Scientist: The target is an NlpC/P60 domain-containing protein from the Terrabacteria group: MASRSSYRLDELFQRTVQPLLGVPYRWGGASPSGFDCSGFTQYVYKKFDVSLPRTASQQFEKGTKVSTSSMQPGDLVFFDTGGGSISHVGIYMGAGKMAHAASGQGSVKINSIDWYLNHYRVVGVKRYL

The starting minibinder is: SRYAGVIRAAKRLKKLYDEGKISEAELRKYLYKIIKKAVKLKMDGEYADRKFSKIFGKHYNEVRDRYLEEQ

Here is the predicted structure of the unmutated complex.
Amino acid sequence: MASRSSYRLDELFQRTVQPLLGVPYRWGGASPSGFDCSGFTQYVYKKFDVSLPRTASQQFEKGTKVSTSSMQPGDLVFFDTGGGSISHVGIYMGAGKMAHAASGQGSVKINSIDWYLNHYRVVGVKRYL
Amino acid sequence: SRYAGVIRAAKRLKKLYDEGKISEAELRKYLYKIIKKAVKLKMDGEYADRKFSKIFGKHYNEVRDRYLEEQ
Repeated sequence: MASRSSYRLDELFQRTVQPLLGVPYRWGGASPSGFDCSGFTQYVYKKFDVSLPRTASQQFEKGTKVSTSSMQPGDLVFFDTGGGSISHVGIYMGAGKMAHAASGQGSVKINSIDWYLNHYRVVGVKRYL
Repeated sequence: SRYAGVIRAAKRLKKLYDEGKISEAELRKYLYKIIKKAVKLKMDGEYADRKFSKIFGKHYNEVRDRYLEEQ
């Protein structure tokens, strides 16, 4: 049986993300009219009364460092998608899934995180809750 | 591609800076305008990060962050 905290976080993030699925990707976007990666995380965390900074790099500079092997629902996972700096962030949802707004996906989706972990350099994981 | 003009402008800007023809302040000012144009063209943010980080390094990250904070 999952711990009470883990179970609640999983359900809370799923419920918060569900109505945002399909919202279009838009660079510079931070609302349900369109999101980029860090605008999406910022919007979701606002529902938990946590004010994330606007950009993925800034979101990485705060929060508590967590190892990839210790991720829990709500943790932010940061990637370098090939430019030598942080260029993507998603929300770990538990069970090997990530919610994110990625241009290659066209919209907000929940995908297996494994492809991202195996394809891009993971810069780190940060916990804000 | 629809982004070729913006990429070409970025490369020219970098060349001017490397040749000492513009200051760092001028580099940052024009880079901000390039980012604004790229956003208007609906350039993919991950693609822009890859392209502009290679051209400008940390200058791109700093100016991009300022632009996004101001939106």

Colleague: All structures and outcomes here come from computation, not from an assay.

Scientist: The first step changes binder glycine 5 to alanine, aspartates 44 and 49 to glutamine, and asparagine 61 to proline. Should it bind worse than the start?

Colleague: No, it is predicted to bind better and becomes the incumbent. The start has no reliable placement. Now Gln49 hydrogen-bonds to target Ser85 and the Gly82 backbone, Gln44 rests on target Ser103, and Pro61 on target Ser85. Ala5 makes no lasting contact. Unlike aspartate, glutamine can donate hydrogen bonds, which may help, though no substitution is isolated.

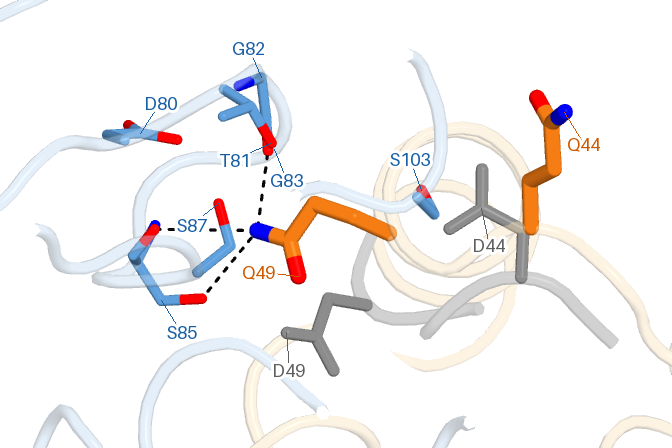
Aspartates 44 and 49 to glutamine near target Gly82, Ser85 and Ser103, with old side chains gray, new ones orange and target residues blue. Only one of the repeated predictions is pictured each time, with dashes for its possible hydrogen bonds; the text counts only contacts that most of the models share.

Scientist: Do glycine 45 to serine, glutamine 49 to threonine, arginine 64 to asparagine and aspartate 65 to leucine improve affinity?

Colleague: No, predicted affinity drops sharply, and no dependable pose remains. In the incumbent, Arg64 hydrogen-bonds to the target's Ile86 backbone and Asp65 lies against target Thr55. Shorter side chains at 49 and 64 may not reach their partners.

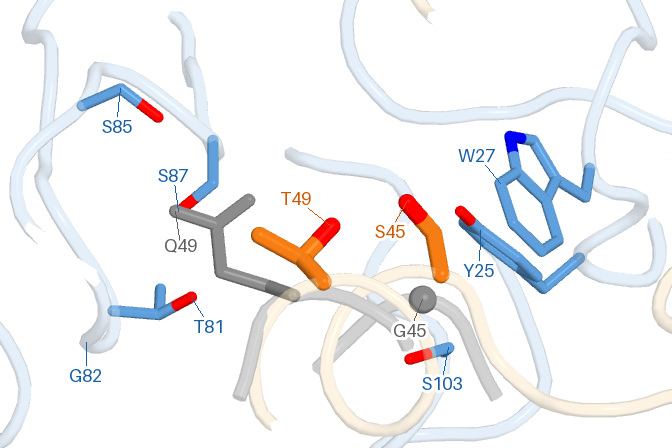
Glutamine 49 to threonine and glycine 45 to serine, overlaid on the earlier pose near target Gly82 and Ser103.

Scientist: Is tyrosine 60 to alanine worth synthesizing for tighter binding?

Colleague: No, it is predicted to bind far worse. Tyr60 sits against target Trp27, and without it the placement becomes uncertain, suggesting that this aromatic contact matters.

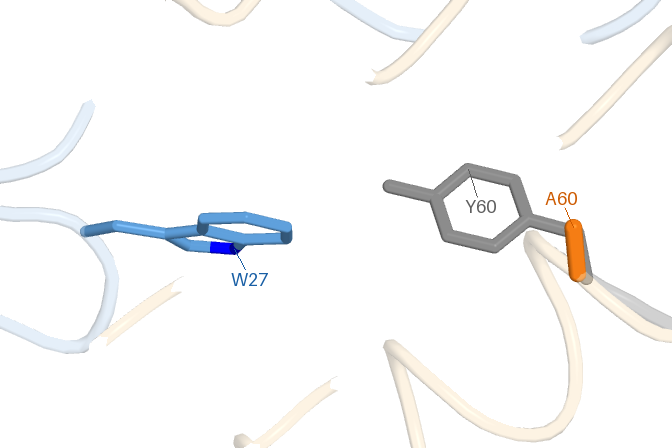
Tyrosine 60 to alanine, overlaid on the earlier pose beside target Trp27.

Scientist: Will the target be bound less tightly after glutamate 26 to glutamine and glycine 45 to methionine?

Colleague: No, far more tightly in the prediction, so both carry forward. Gly45 only grazes target Tyr25 and Ser103, whereas Met45 lies against target Trp27 and bonds through its backbone to Ser103. Binder Met43 and Leu68 also engage Trp27 as Ile35 eases away, and Glu69 replaces Leu68 on target Thr55. Covering the tryptophan is a plausible cause, although Gln26, which has no steady contact, could contribute.

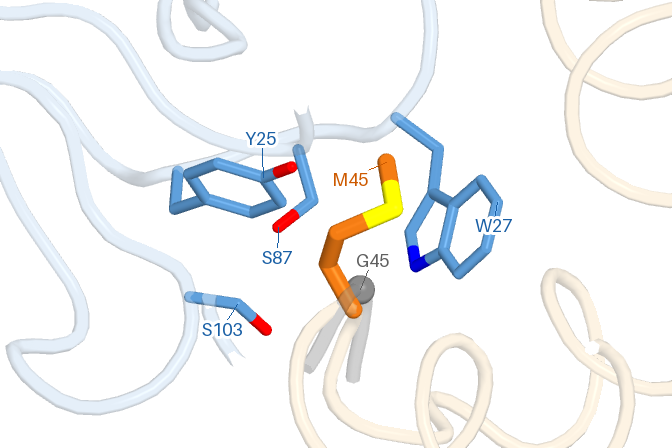
Glycine 45 to methionine near target Tyr25, Trp27 and Ser103.

Scientist: How do glutamine 44 to aspartate, serine 53 to proline, proline 61 to methionine and arginine 64 to glutamine look for binding?

Colleague: Poor; modelled binding deteriorates greatly, with no clear docking. All four original residues touch the target, Ser53 at its Gly83. Proline 53 might distort the third helix, but the effects are entangled.

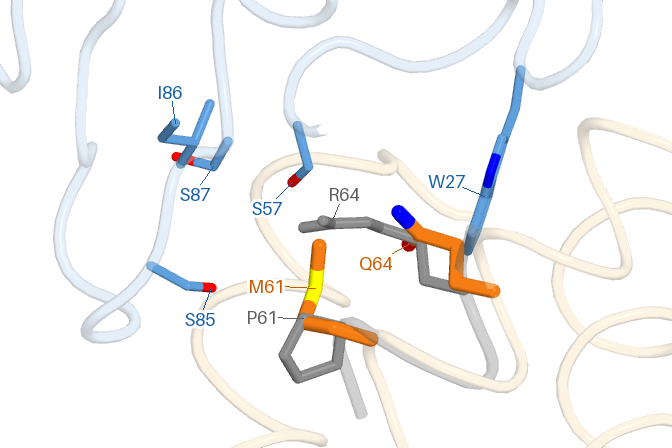
Arginine 64 to glutamine and proline 61 to methionine near target Ser85 and Ile86.

Scientist: Do glutamine 44 to proline, methionine 45 to glycine, glutamine 49 to aspartate and arginine 64 to lysine impair binding?

Colleague: Yes, predicted binding is severely impaired and the pose unresolved. Glycine removes a side chain covering target Trp27, and aspartate probably cannot reproduce Gln49's bonds to the target's Gly82 and Ser85 backbone.

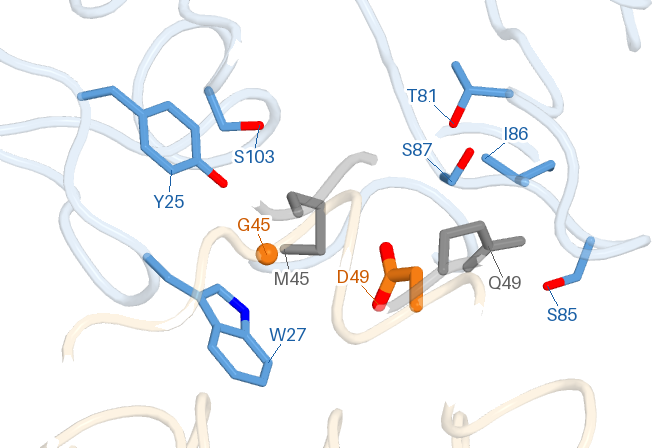
Glutamine 49 to aspartate and methionine 45 to glycine near target Trp27 and Ser85.

Scientist: Should glutamine 71 to methionine bind worse than the incumbent?

Colleague: Yes, it is expected to bind far worse. The terminal Gln71 leans on target Gly28, and the variant has no convincing placement. That small contact does not explain so large a loss.

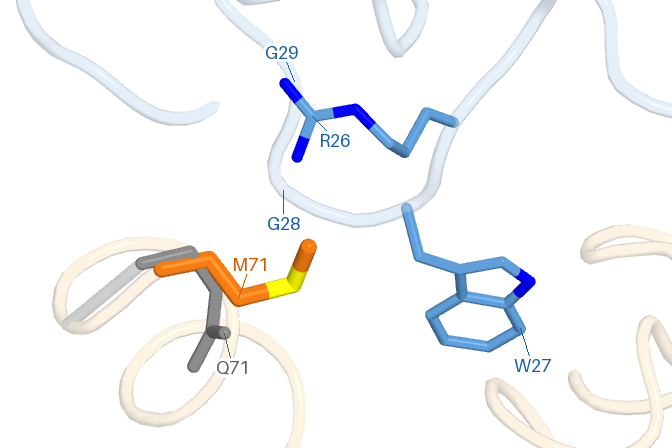
Glutamine 71 to methionine, overlaid on the earlier pose near target Trp27 and Gly28.

Scientist: Does affinity improve with isoleucine 35 to valine, methionine 45 to glycine, glutamine 49 to aspartate and serine 53 to alanine?

Colleague: No, computed affinity falls steeply, leaving no settled pose. Ile35 only brushes target Trp27, and the change at 53 is small, so I suspect the reversions at 45 and 49, though this step cannot separate them.

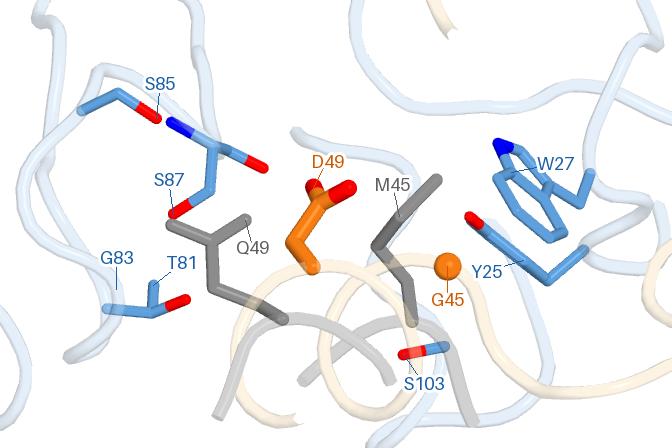
Glutamine 49 to aspartate and methionine 45 to glycine near target Trp27, Gly83 and Ser85.

Scientist: Is glutamate 46 to glutamine with aspartate 65 to tyrosine worth making?

Colleague: No, predicted binding is much weaker and the placement unreliable. Glu46 hydrogen-bonds to the target's Gly104 backbone, and Asp65 meets target Thr55. Either losing the carboxylates or adding a bulky ring could be responsible.

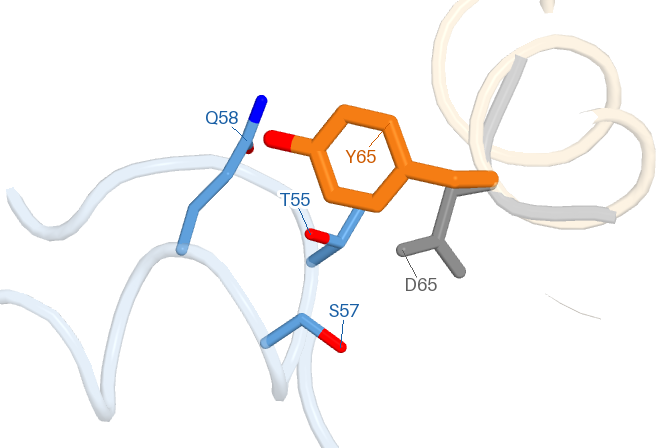
Aspartate 65 to tyrosine, overlaid on the earlier pose near target Thr55 and Gln58.

Scientist: Will the target be held less tightly after methionine 45 to glutamate?

Colleague: No, more tightly by prediction, and this becomes the incumbent. Glu45 keeps both the packing against target Trp27 and the backbone bond to target Ser103. Its flexible stem apparently serves as methionine's does, but these unchanged contacts leave the gain unexplained.

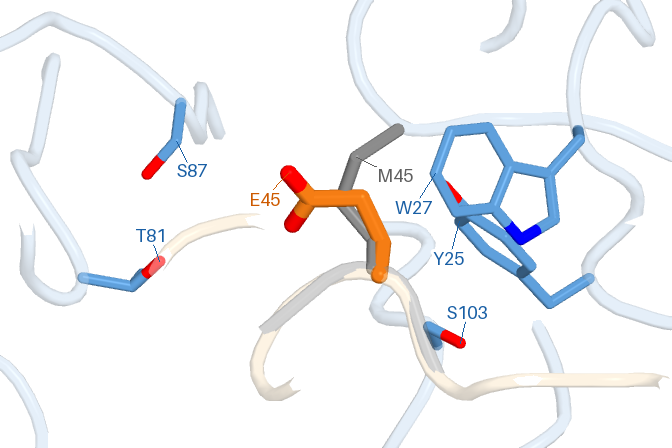
Methionine 45 to glutamate near target Trp27 and Ser103.

Scientist: How does tyrosine 60 to serine look?

Colleague: Poor; computed binding deteriorates badly, with no firm pose. Tyr60 only skims target Trp27 in this incumbent, yet serine fails as alanine does. Perhaps the ring supports the binder's own fold.

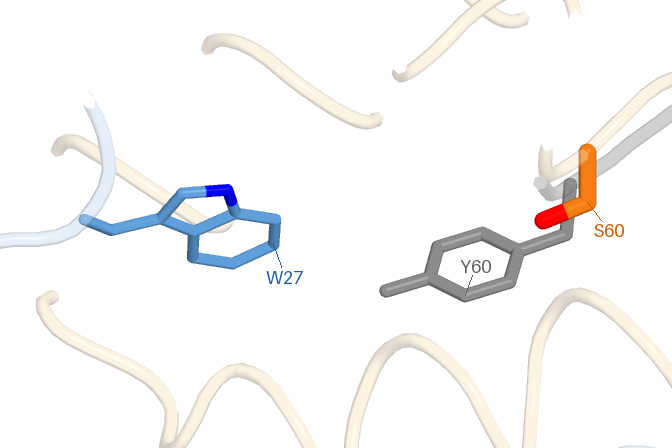
Tyrosine 60 to serine beside target Trp27.

Scientist: Does glutamate 45 to phenylalanine impair binding?

Colleague: Yes, heavily, according to the prediction. The binder adopts a different pose, with Phe45 against target Trp27, Gly28, Asp36 and Arg54 and its backbone bond to target Ser103 gone. A rigid ring may not fit where flexible chains do.

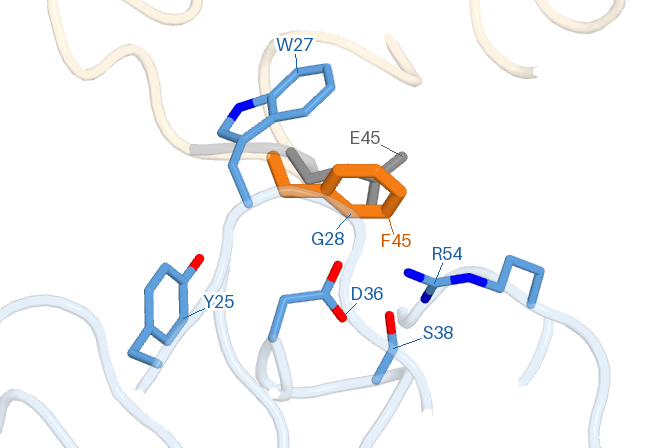
Glutamate 45 to phenylalanine, with the old binder overlaid on the new pose near target Trp27, Asp36 and Arg54.

Scientist: Should methionine 43 to phenylalanine, with glutamate 46, arginine 50 and proline 61 each to serine, bind worse than the incumbent?

Colleague: Yes, far worse in the model. Residue 43 loses its backbone bond to target Trp27, and Ser46 bonds to target Ser103 but not Gly104. Ser61 hardly reaches target Ser85, Arg50's faint contacts vanish, and the unchanged Gln49 loses part of its hold. The damage appears distributed.

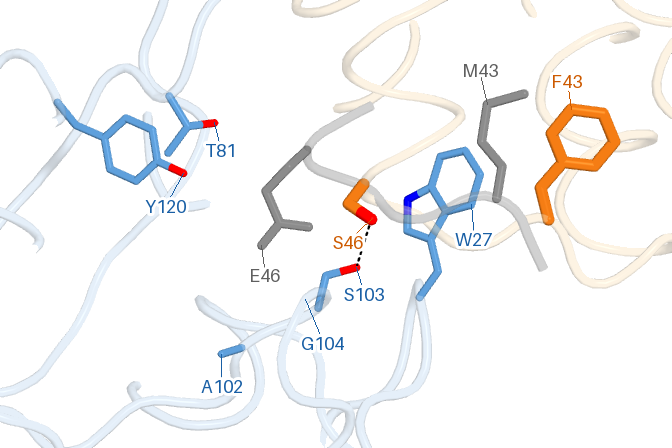
Glutamate 46 to serine and methionine 43 to phenylalanine near target Trp27, Ser103 and Gly104.

Scientist: Do glutamate 46 to proline, glutamine 49 to valine, arginine 50 to histidine and aspartate 65 to asparagine improve affinity?

Colleague: No, predicted affinity plunges and the docking is uncertain. Glu46 bonds to the backbone of target Ser103 and Gly104, and Gln49 to that of target Gly82 and Ser85. Proline and valine side chains cannot hydrogen-bond, which probably contributes.

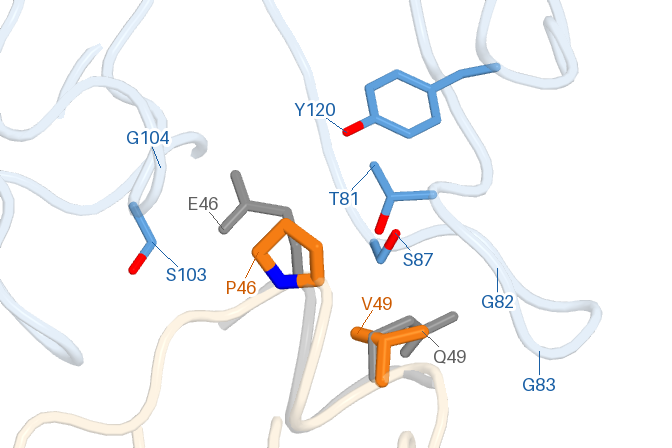
Glutamine 49 to valine and glutamate 46 to proline, overlaid on the earlier pose near target Gly82 and Gly104.

Scientist: Is a variant with glutamine 44 to proline, glutamine 49 to aspartate, aspartate 65 to asparagine and glutamate 69 to arginine worth synthesizing?

Colleague: No, it is expected to bind far worse and lacks a trustworthy pose. Asp65 hydrogen-bonds to target Thr55, while Glu69 bonds to target Gln58 and lies against target Arg54. Arginine there could be repelled, compounding the loss of Gln49.

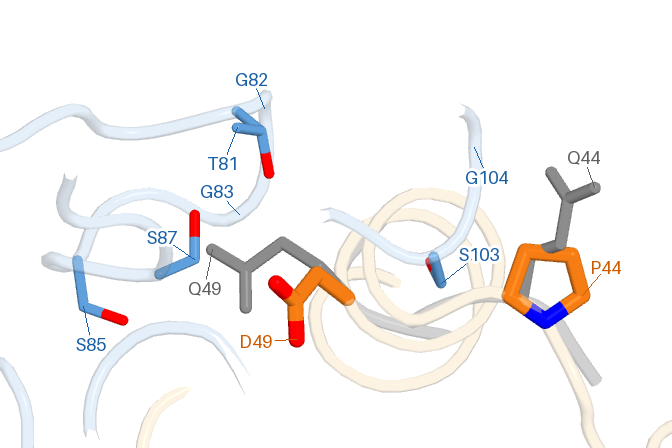
Glutamine 49 to aspartate and glutamine 44 to proline near target Gly82, Ser85 and Ser103.

Scientist: Will the target be bound less tightly after methionine 43 to phenylalanine alone?

Colleague: Yes, less tightly, by prediction. The backbone bond to target Trp27 disappears, Leu68 shifts from that ring to target Thr55, and Glu69 stops packing there. A side chain can thus cost a backbone bond, perhaps by nudging the whole binder.

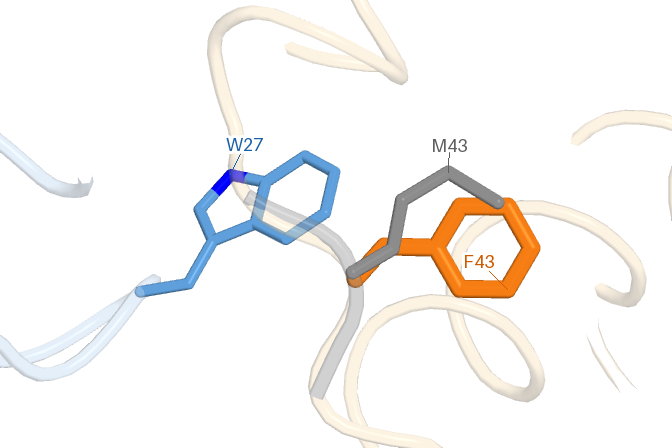
Methionine 43 to phenylalanine beside target Trp27.

Scientist: How does leucine 68 to tyrosine look for binding?

Colleague: Poor; predicted binding weakens greatly, with no definite placement. Leu68 nestles against target Trp27, where a larger ring with a polar tip may not fit.

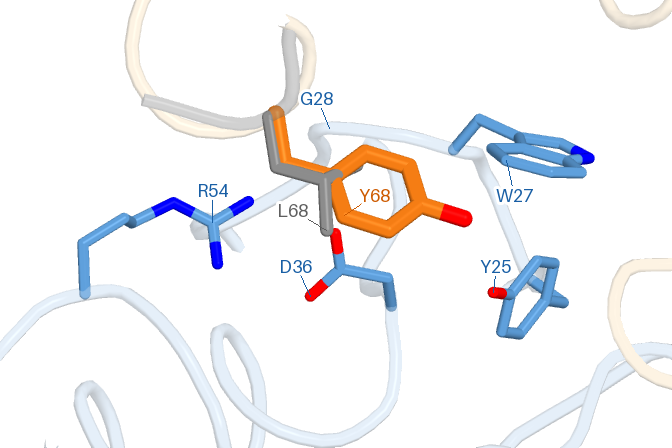
Leucine 68 to tyrosine, overlaid on the earlier pose near target Trp27 and Arg54.

Scientist: Do valine 39 to arginine, glutamate 45 to methionine, serine 53 to lysine and glutamine 71 to asparagine impair binding?

Colleague: Yes, modelled binding suffers severely and no reliable pose emerges. Methionine 45 is tolerated earlier, so suspicion falls on the long, charged replacements for Val39, against target Trp27, and Ser53, against target Gly83. Shortening Gln71 may also matter.

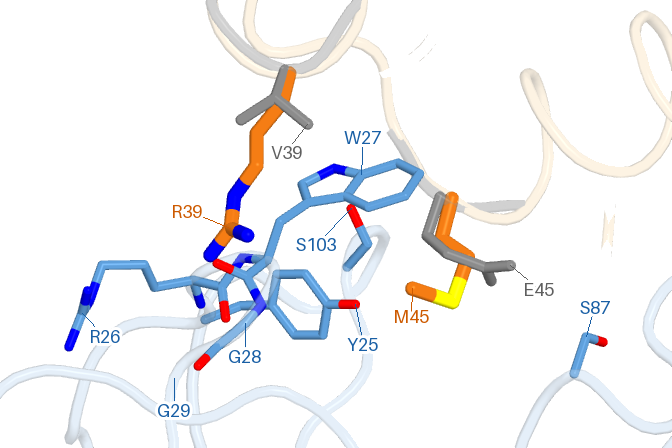
Glutamate 45 to methionine and valine 39 to arginine, overlaid on the earlier pose near target Trp27 and Ser103.

Scientist: Which design is best overall?

Colleague: The incumbent carrying Ala5, Gln26, Gln44, Glu45, Gln49 and Pro61. It has a confidently modelled interface and far better predicted binding than the start: SRYAAVIRAAKRLKKLYDEGKISEAQLRKYLYKIIKKAVKLKMQEEYAQRKFSKIFGKHYPEVRDRYLEEQ

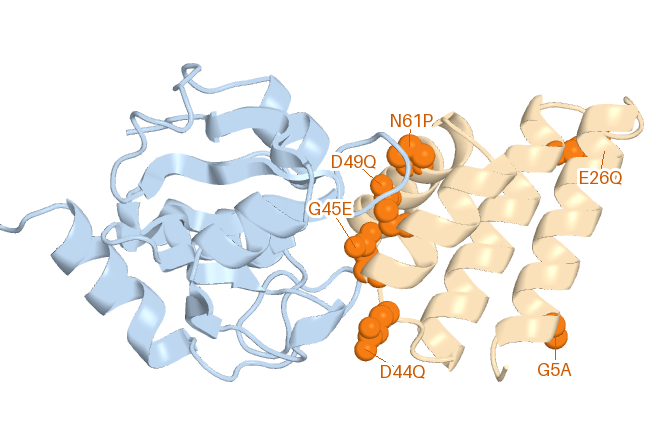
The final complex, with the target pale blue, the binder pale orange and side chains that differ from the start as orange spheres.

Scientist: What does this target want from a binder?

Colleague: The predictions favor surrounding target Trp27 with the aliphatic Val39, Ala48 and Leu68, a backbone bond from Met43, and a flexible chain at 45, preferably glutamate. They also favor polar side chains that reach the target's backbone, namely Glu46, Gln49 and Arg64, and the acidic Asp65 and Glu69 near target Arg54, Thr55 and Gln58, although that evidence comes from combined substitutions. They support keeping Tyr60 and Gln71, and avoiding aromatic rings at 43, 45 and 68, small residues at 60 and, less certainly, shorter side chains at 49.